Scientist: The target is a DNA-binding MarR family transcriptional regulator from Streptosporangiales.

Target sequence: MEKAWLEPDEQDVWRGFLRMNAWIYDELEHDLRTRDGLSLIEYGILAHLSEAPGQRMRMRNLAETVIVSKSRLSHQIARLERDGNVRRENCEDDRRGFWAILTDKGAETLGRAAPGHATRVRSLMFDRLSREQVDQLRKIVDTLGGDHPDQGVRRGGRGGGREARGDRTTPD

Starting minibinder: GLTPEEFDERMDELFDKLDAAIGDPEKQRAVKEEMYELMKEFKESGNATEDDEAMIEFMEEELDEE

Computed backbone of the complex, before any changes:
Amino acid sequence: MEKAWLEPDEQDVWRGFLRMNAWIYDELEHDLRTRDGLSLIEYGILAHLSEAPGQRMRMRNLAETVIVSKSRLSHQIARLERDGNVRRENCEDDRRGFWAILTDKGAETLGRAAPGHATRVRSLMFDRLSREQVDQLRKIVDTLGGDHPDQGVRRGGRGGGREARGDRTTPD
Amino acid sequence: GLTPEEFDERMDELFDKLDAAIGDPEKQRAVKEEMYELMKEFKESGNATEDDEAMIEFMEEELDEE
Repeated sequence: MEKAWLEPDEQDVWRGFLRMNAWIYDELEHDLRTRDGLSLIEYGILAHLSEAPGQRMRMRNLAETVIVSKSRLSHQIARLERDGNVRRENCEDDRRGFWAILTDKGAETLGRAAPGHATRVRSLMFDRLSREQVDQLRKIVDTLGGDHPDQGVRRGGRGGGREARGDRTTPD
Repeated sequence: GLTPEEFDERMDELFDKLDAAIGDPEKQRAVKEEMYELMKEFKESGNATEDDEAMIEFMEEELDEE
């Protein structure tokens, strides 16, 4: 018998996880774009900046945290800066490095989007789970993500058709 | 010419295609070529600011390394 094959119930769980992740991502992306004019990646950027000391992060660290390529982050930051939600500053000790900084407008944008987004996350996921299931899910997430406590999701930056897999963690 | 909004939307689509091509170096290269052509089109459109051009330059360098 080949050890490389998943057991039937493991196969079902794996495929279901992939489909659920893709579906949840697509629903959240669509809702944010329709209601707030933000992509899910952009929301995540604003949320992480809001929680960071000084409401700023080095671009390199932000890309790792949101789990997107540096080039994709550069694109998303340029969009956010054009809208006034973020600004960039050169790093003092690295003239090619930048801080991404949450502006007052960006904090307002996040504040307007966050309640609806949280409501949608709750309806898509937590309203459907028992307390015990939430507790077990927390343990599962901690177990699978324990080596990378800051893992975000890059695999699935966007959009349908993505076979996510990259290394996804919570939306924050 | 190509507006900033059109540029942004098309770049989003290309980044999605690039992510979908993980593990396929030939497809990744082809998508990057499309991205470079789009960046060139935007710079030539007359709608890119100096900040836009600087950011495109950084993105080009990052894409080359990735």

Colleague: All structures and binding effects here are computed predictions, not measurements.

Scientist: The first design makes F15I and E62K in the binder. Phe15 rests against target Ser71, Arg72 and His75; Glu62 touches target Lys70 and Ser71 and hydrogen-bonds to Ser74. What happens?

Colleague: Binding is predicted to weaken sharply, with no reliable pose. Losing the ring or putting lysine beside target Lys70 could be responsible. The starting design remains our reference.

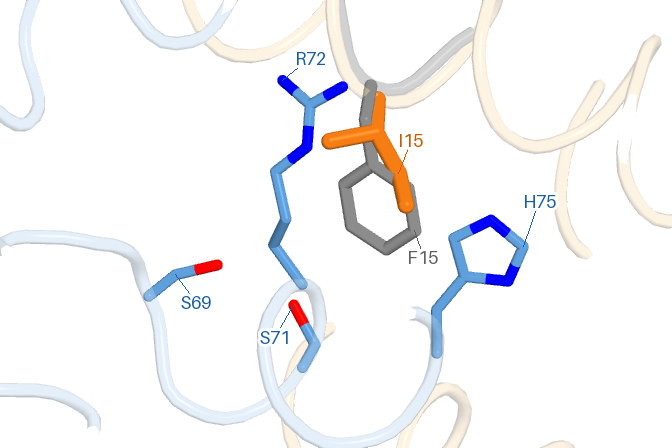
F15I, overlaid on the reference pose near target Ser71, Arg72 and His75, with the old side chain gray, the new orange and target residues blue. Only one of the repeated predictions is pictured each time, with dashes for its possible hydrogen bonds; the text goes by what most predictions agree on, which may be fewer bonds.

Scientist: What about P4G, D16Y, D19H and F58R? Pro4 touches target Arg82, both aspartates form salt bridges with target Arg72, and Phe58 meets target Phe98.

Colleague: They are predicted to weaken binding greatly. Only position 58 keeps its contact. Losing two salt bridges probably contributes.

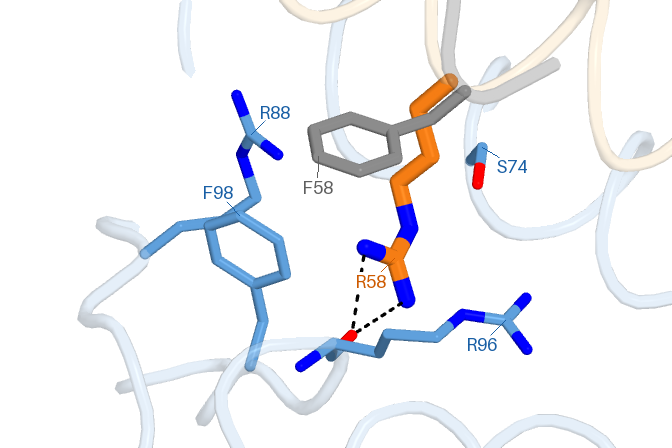
F58R beside target Arg88, Arg96 and Phe98.

Scientist: And D52S with M59L? Asp52 pairs with target Arg82, and Met59 lies against target Ser74 and His75.

Colleague: Predicted binding is much weaker. Ser52 only grazes Arg82, and Leu59 meets target Ser71 instead. Either the lost charge pair or the altered packing may matter.

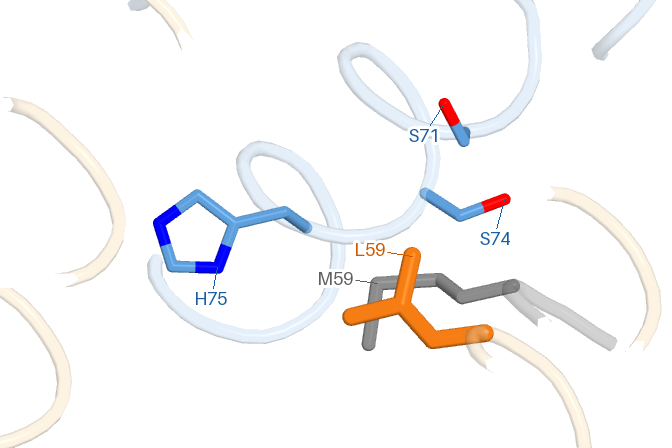
M59L near target Ser71, Ser74 and His75.

Scientist: Next come D8F and A54Q. Asp8 forms salt bridges with target Arg79 and Arg82; Ala54 has no lasting contact.

Colleague: This is predicted to strengthen binding and becomes the reference. Phe8 spreads across target His75, Ala78, Arg79 and Arg82, while Gln54 brushes target Arg88 and Phe98. Arginine offers a packing surface as well as charge, so the ring may repay the lost bridges, though neither mutation is isolated.

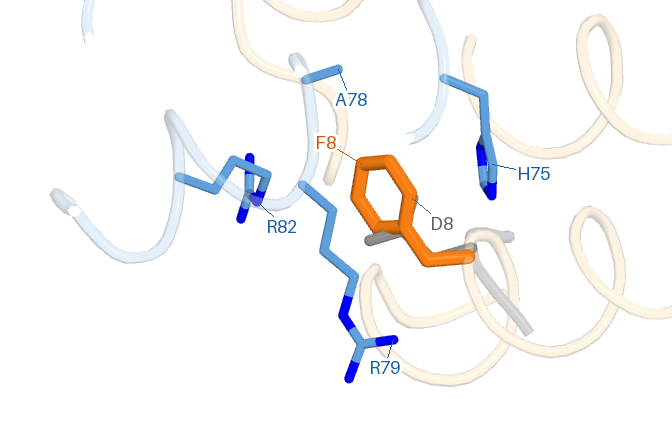
D8F among target His75, Ala78, Arg79 and Arg82.

Scientist: How about F58M and E62Q? Phe58 contacts target Phe98, and Glu62 contacts target Lys70, Ser71 and Ser74.

Colleague: The pair is predicted to strengthen binding, and both are carried forward. Each keeps its partners, including the hydrogen bond to Ser74, while binder Met59 shifts from target Ser71 to Ser74. These similar contacts don't explain the gain.

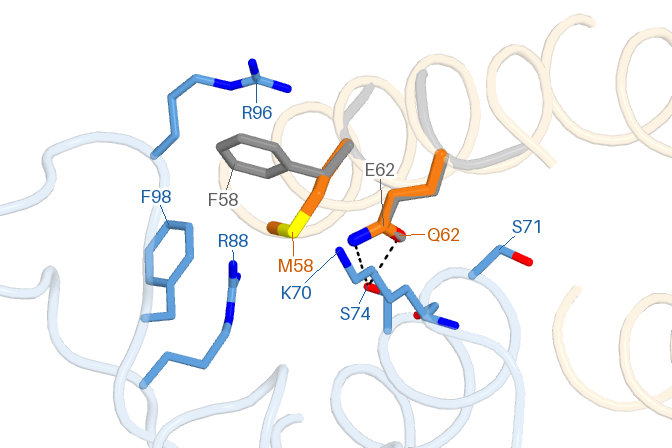
E62Q and F58M with target Lys70, Ser71, Ser74 and Phe98.

Scientist: Now P4A, F7Y, D19E and D51S. Pro4 touches target Arg82, Phe7 has no stable partner, Asp19 pairs with target Arg72, and Asp51 sits near target Glu81.

Colleague: Binding is predicted to strengthen, making this the reference. Ser51 hydrogen-bonds to target Glu81 and Arg88, Glu19 keeps the bridge, Ala4 grazes Arg82, and Tyr7 stays unengaged. Replacing repulsion between two acids with hydrogen bonds is plausibly helpful, but four mutations share the result.

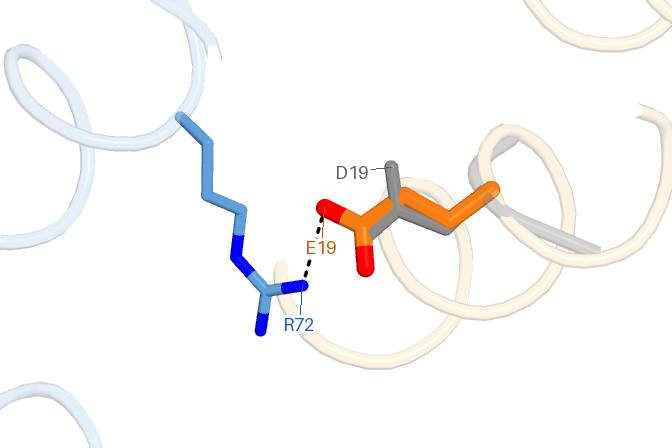
D19E beside target Arg72.

Scientist: What do F15T and S51H do? Phe15 covers target Ser71, Arg72 and His75, and Ser51 makes those two hydrogen bonds.

Colleague: They are predicted to weaken binding severely. Thr15 reaches only Arg72, and His51 scarcely meets either partner. Reduced packing and lost hydrogen bonds could both contribute.

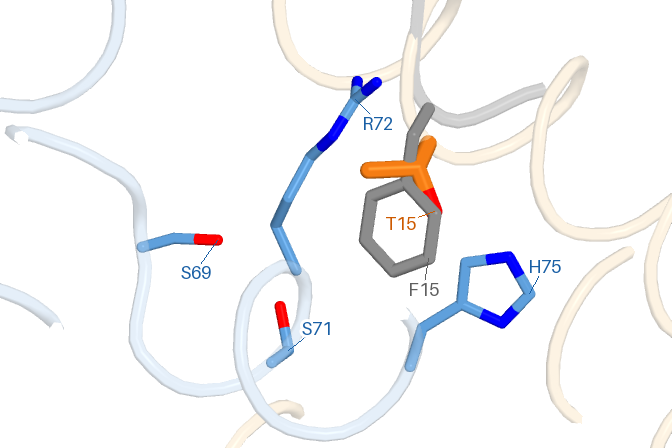
F15T near target Ser71, Arg72 and His75.

Scientist: And D12T with E66L? Asp12 bridges to target Arg33, Arg72 and Arg79 and hydrogen-bonds to His75. The binder's terminal Glu66 hydrogen-bonds to target Lys70 and Ser71.

Colleague: A large weakening of binding is predicted. Thr12 still bonds to His75 but has no charge for the arginines, and Leu66 loses contact. The missing carboxylates are the likely cause.

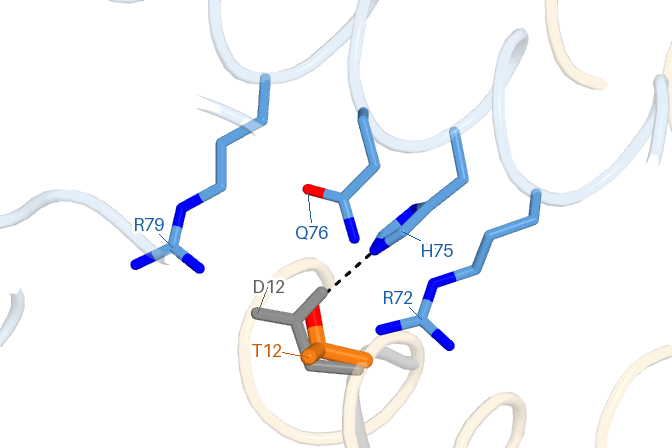
D12T near target Arg72, His75 and Arg79, with the old binder overlaid on the new pose.

Scientist: Consider F8D, E37A, Q54E and M59I. Phe8 covers its four-residue patch, Glu37 lacks a steady contact, Gln54 now hydrogen-bonds to target Arg88, and Met59 touches target Ser74 and His75.

Colleague: Binding is predicted to weaken greatly, and the pose shifts. Asp8 regains its bridges and Glu54 gains one to Arg88, but neither Ile59 nor Ala37 holds a contact. The new charge pairs apparently cannot replace the lost packing.

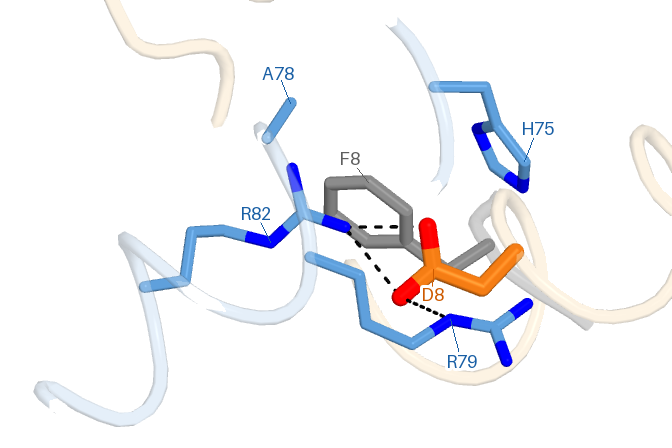
F8D among target His75, Ala78, Arg79 and Arg82.

Scientist: What about F8L on that patch, with D16E, where Asp16 pairs with target Arg72?

Colleague: That is predicted to weaken binding. Leu8 retains three partners but misses target Ala78, and Glu16 loses the bridge. Shape and reach seem to matter even when the chemistry is similar.

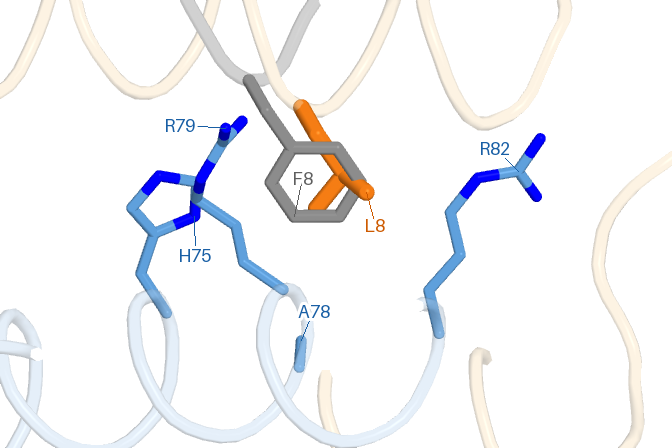
F8L beside target His75, Ala78, Arg79 and Arg82.

Scientist: Next are F15I and N47Q. Phe15 lies on target Ser71, Arg72 and His75; Asn47, in a binder loop, skims target Arg82.

Colleague: Predicted binding weakens sharply. Gln47 gains a backbone hydrogen bond with Arg82, but Ile15 misses Ser71, the pose moves, and binder Ser51 loses its hydrogen bonds. A branched side chain may seat helix 1 less well than a flat ring.

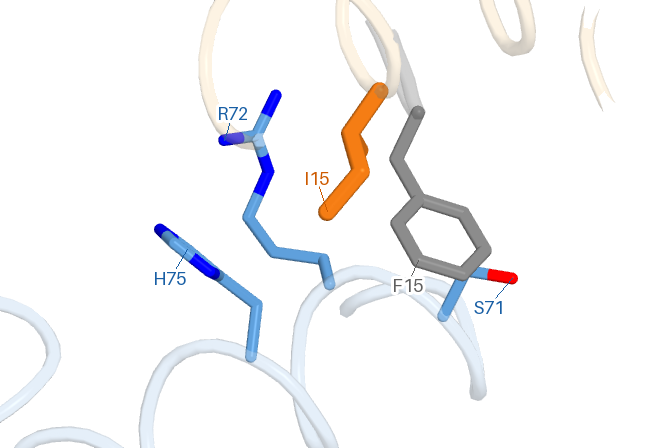
F15I near target Ser71, Arg72 and His75, with the old binder overlaid on the new pose.

Scientist: And F8V with M11A? Met11 touches target His75, part of Phe8's patch.

Colleague: Together they are predicted to weaken binding greatly. Val8 keeps only target Arg79, and Ala11 hardly reaches His75. Both are probably too short to cover this surface.

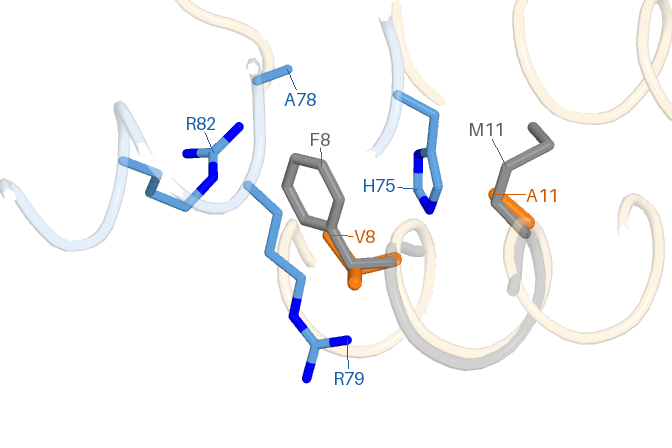
F8V and M11A with target His75, Ala78, Arg79 and Arg82.

Scientist: How do D12Q and F15D fare? Asp12 engages three target arginines, and shares target Arg72 and His75 with Phe15.

Colleague: Much weaker binding is predicted. No dependable pose emerges, so I can only infer that removing both the bridges and the ring is costly.

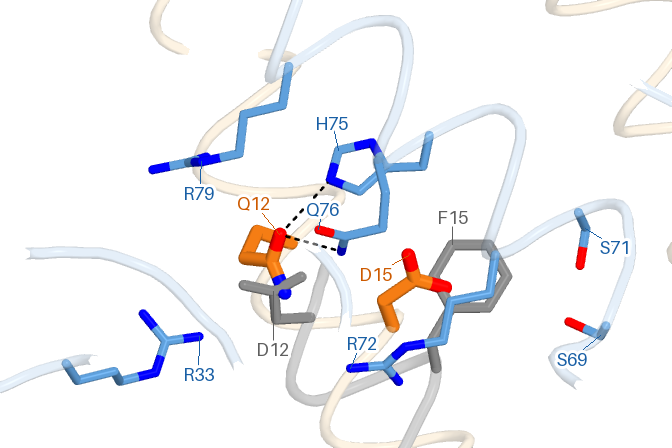
D12Q and F15D with target Arg33, Arg72, His75 and Arg79.

Scientist: Take D12E and F15E at those same sites, plus A4W and S51K. Ala4 grazes target Arg82, and Ser51 bonds to target Glu81 and Arg88.

Colleague: The set is predicted to weaken binding severely. Trp4 covers target Ala78, Arg79 and Arg82, while binder Phe8 loses two of them, suggesting competition. Glu12 bridges only to target Arg72, and Glu15 misses His75. Lys51 pairs with Glu81, apparently without compensating.

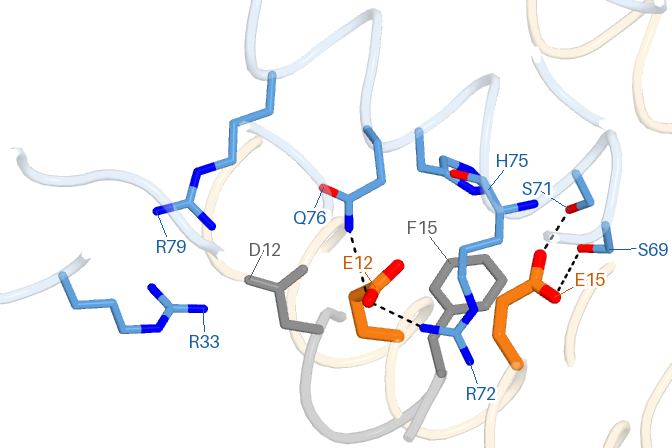
F15E and D12E near target Ser71, Arg72, His75 and Gln76.

Scientist: What of F8H, M11Y, N47D and M59H? Binder Phe8, Met11 and Met59 all touch target His75, and Asn47 skims target Arg82.

Colleague: Binding is predicted to weaken drastically, leaving no trustworthy pose to explain why. Three more polar side chains may disrupt packing around His75.

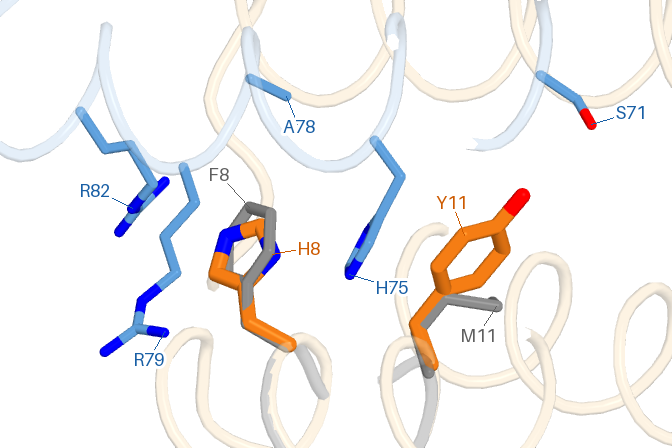
F8H and M11Y, overlaid on the reference pose near target His75, Ala78, Arg79 and Arg82.

Scientist: And F42L with M58W? Phe42, on binder helix 2, has no lasting target contact; Met58 touches target Phe98.

Colleague: This is predicted to weaken binding. Leu42 stays unengaged. Trp58 adds contacts with the target's Met59, Lys70 and Ser74, but binder Gln62 loses its hydrogen bond to Ser74. The bulky ring may crowd that site, or Leu42 may disturb the binder's fold.

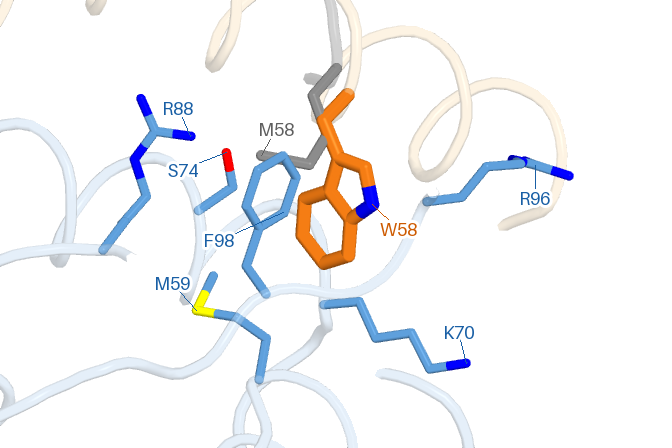
M58W among target Met59, Lys70, Ser74 and Phe98.

Scientist: Which design is best overall?

Colleague: The one carrying P4A, F7Y, D8F, D19E, D51S, A54Q, F58M and E62Q. It is predicted to bind far more strongly than the start, with a confidently modelled interface.

Its sequence: GLTAEEYFERMDELFDKLEAAIGDPEKQRAVKEEMYELMKEFKESGNATESDEQMIEMMEEQLDEE

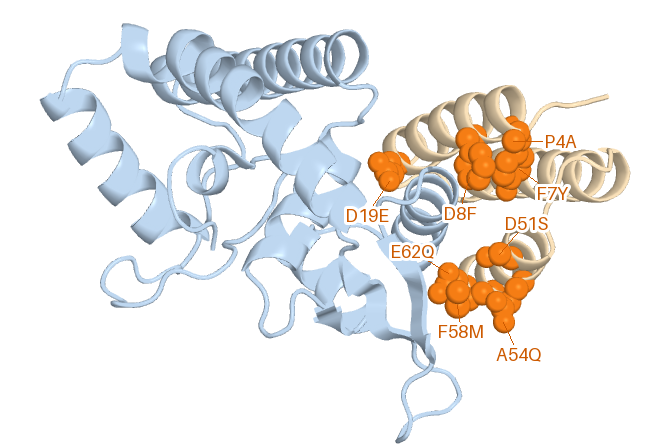
The final complex, with the target pale blue, the binder pale orange and side chains that differ from the start as orange spheres.

Scientist: So what does this target want from a binder?

Colleague: The predictions favor binder helices 1 and 3 lying along the target's Lys70 to Arg82 helix. On helix 1, they favor phenylalanines at 8 and 15 and Met11 around target His75, Asp12 among three target arginines, and Asp16 and Glu19 facing target Arg72.

On helix 3, they favor a small neutral hydrogen-bonding residue at 51, Asp52 against target Arg82, flexible methionines at 55, 58 and 59, and glutamines at 54 and 62 for hydrogen bonds. Just beyond, Glu66 holds the target backbone.

They disfavor smaller or charged replacements for the two rings, removing the acids that face Arg72, and branched residues at 59, although all these preferences are inferred from combined mutations. Even on this arginine-rich surface, the predictions favor acids working alongside broad nonpolar packing.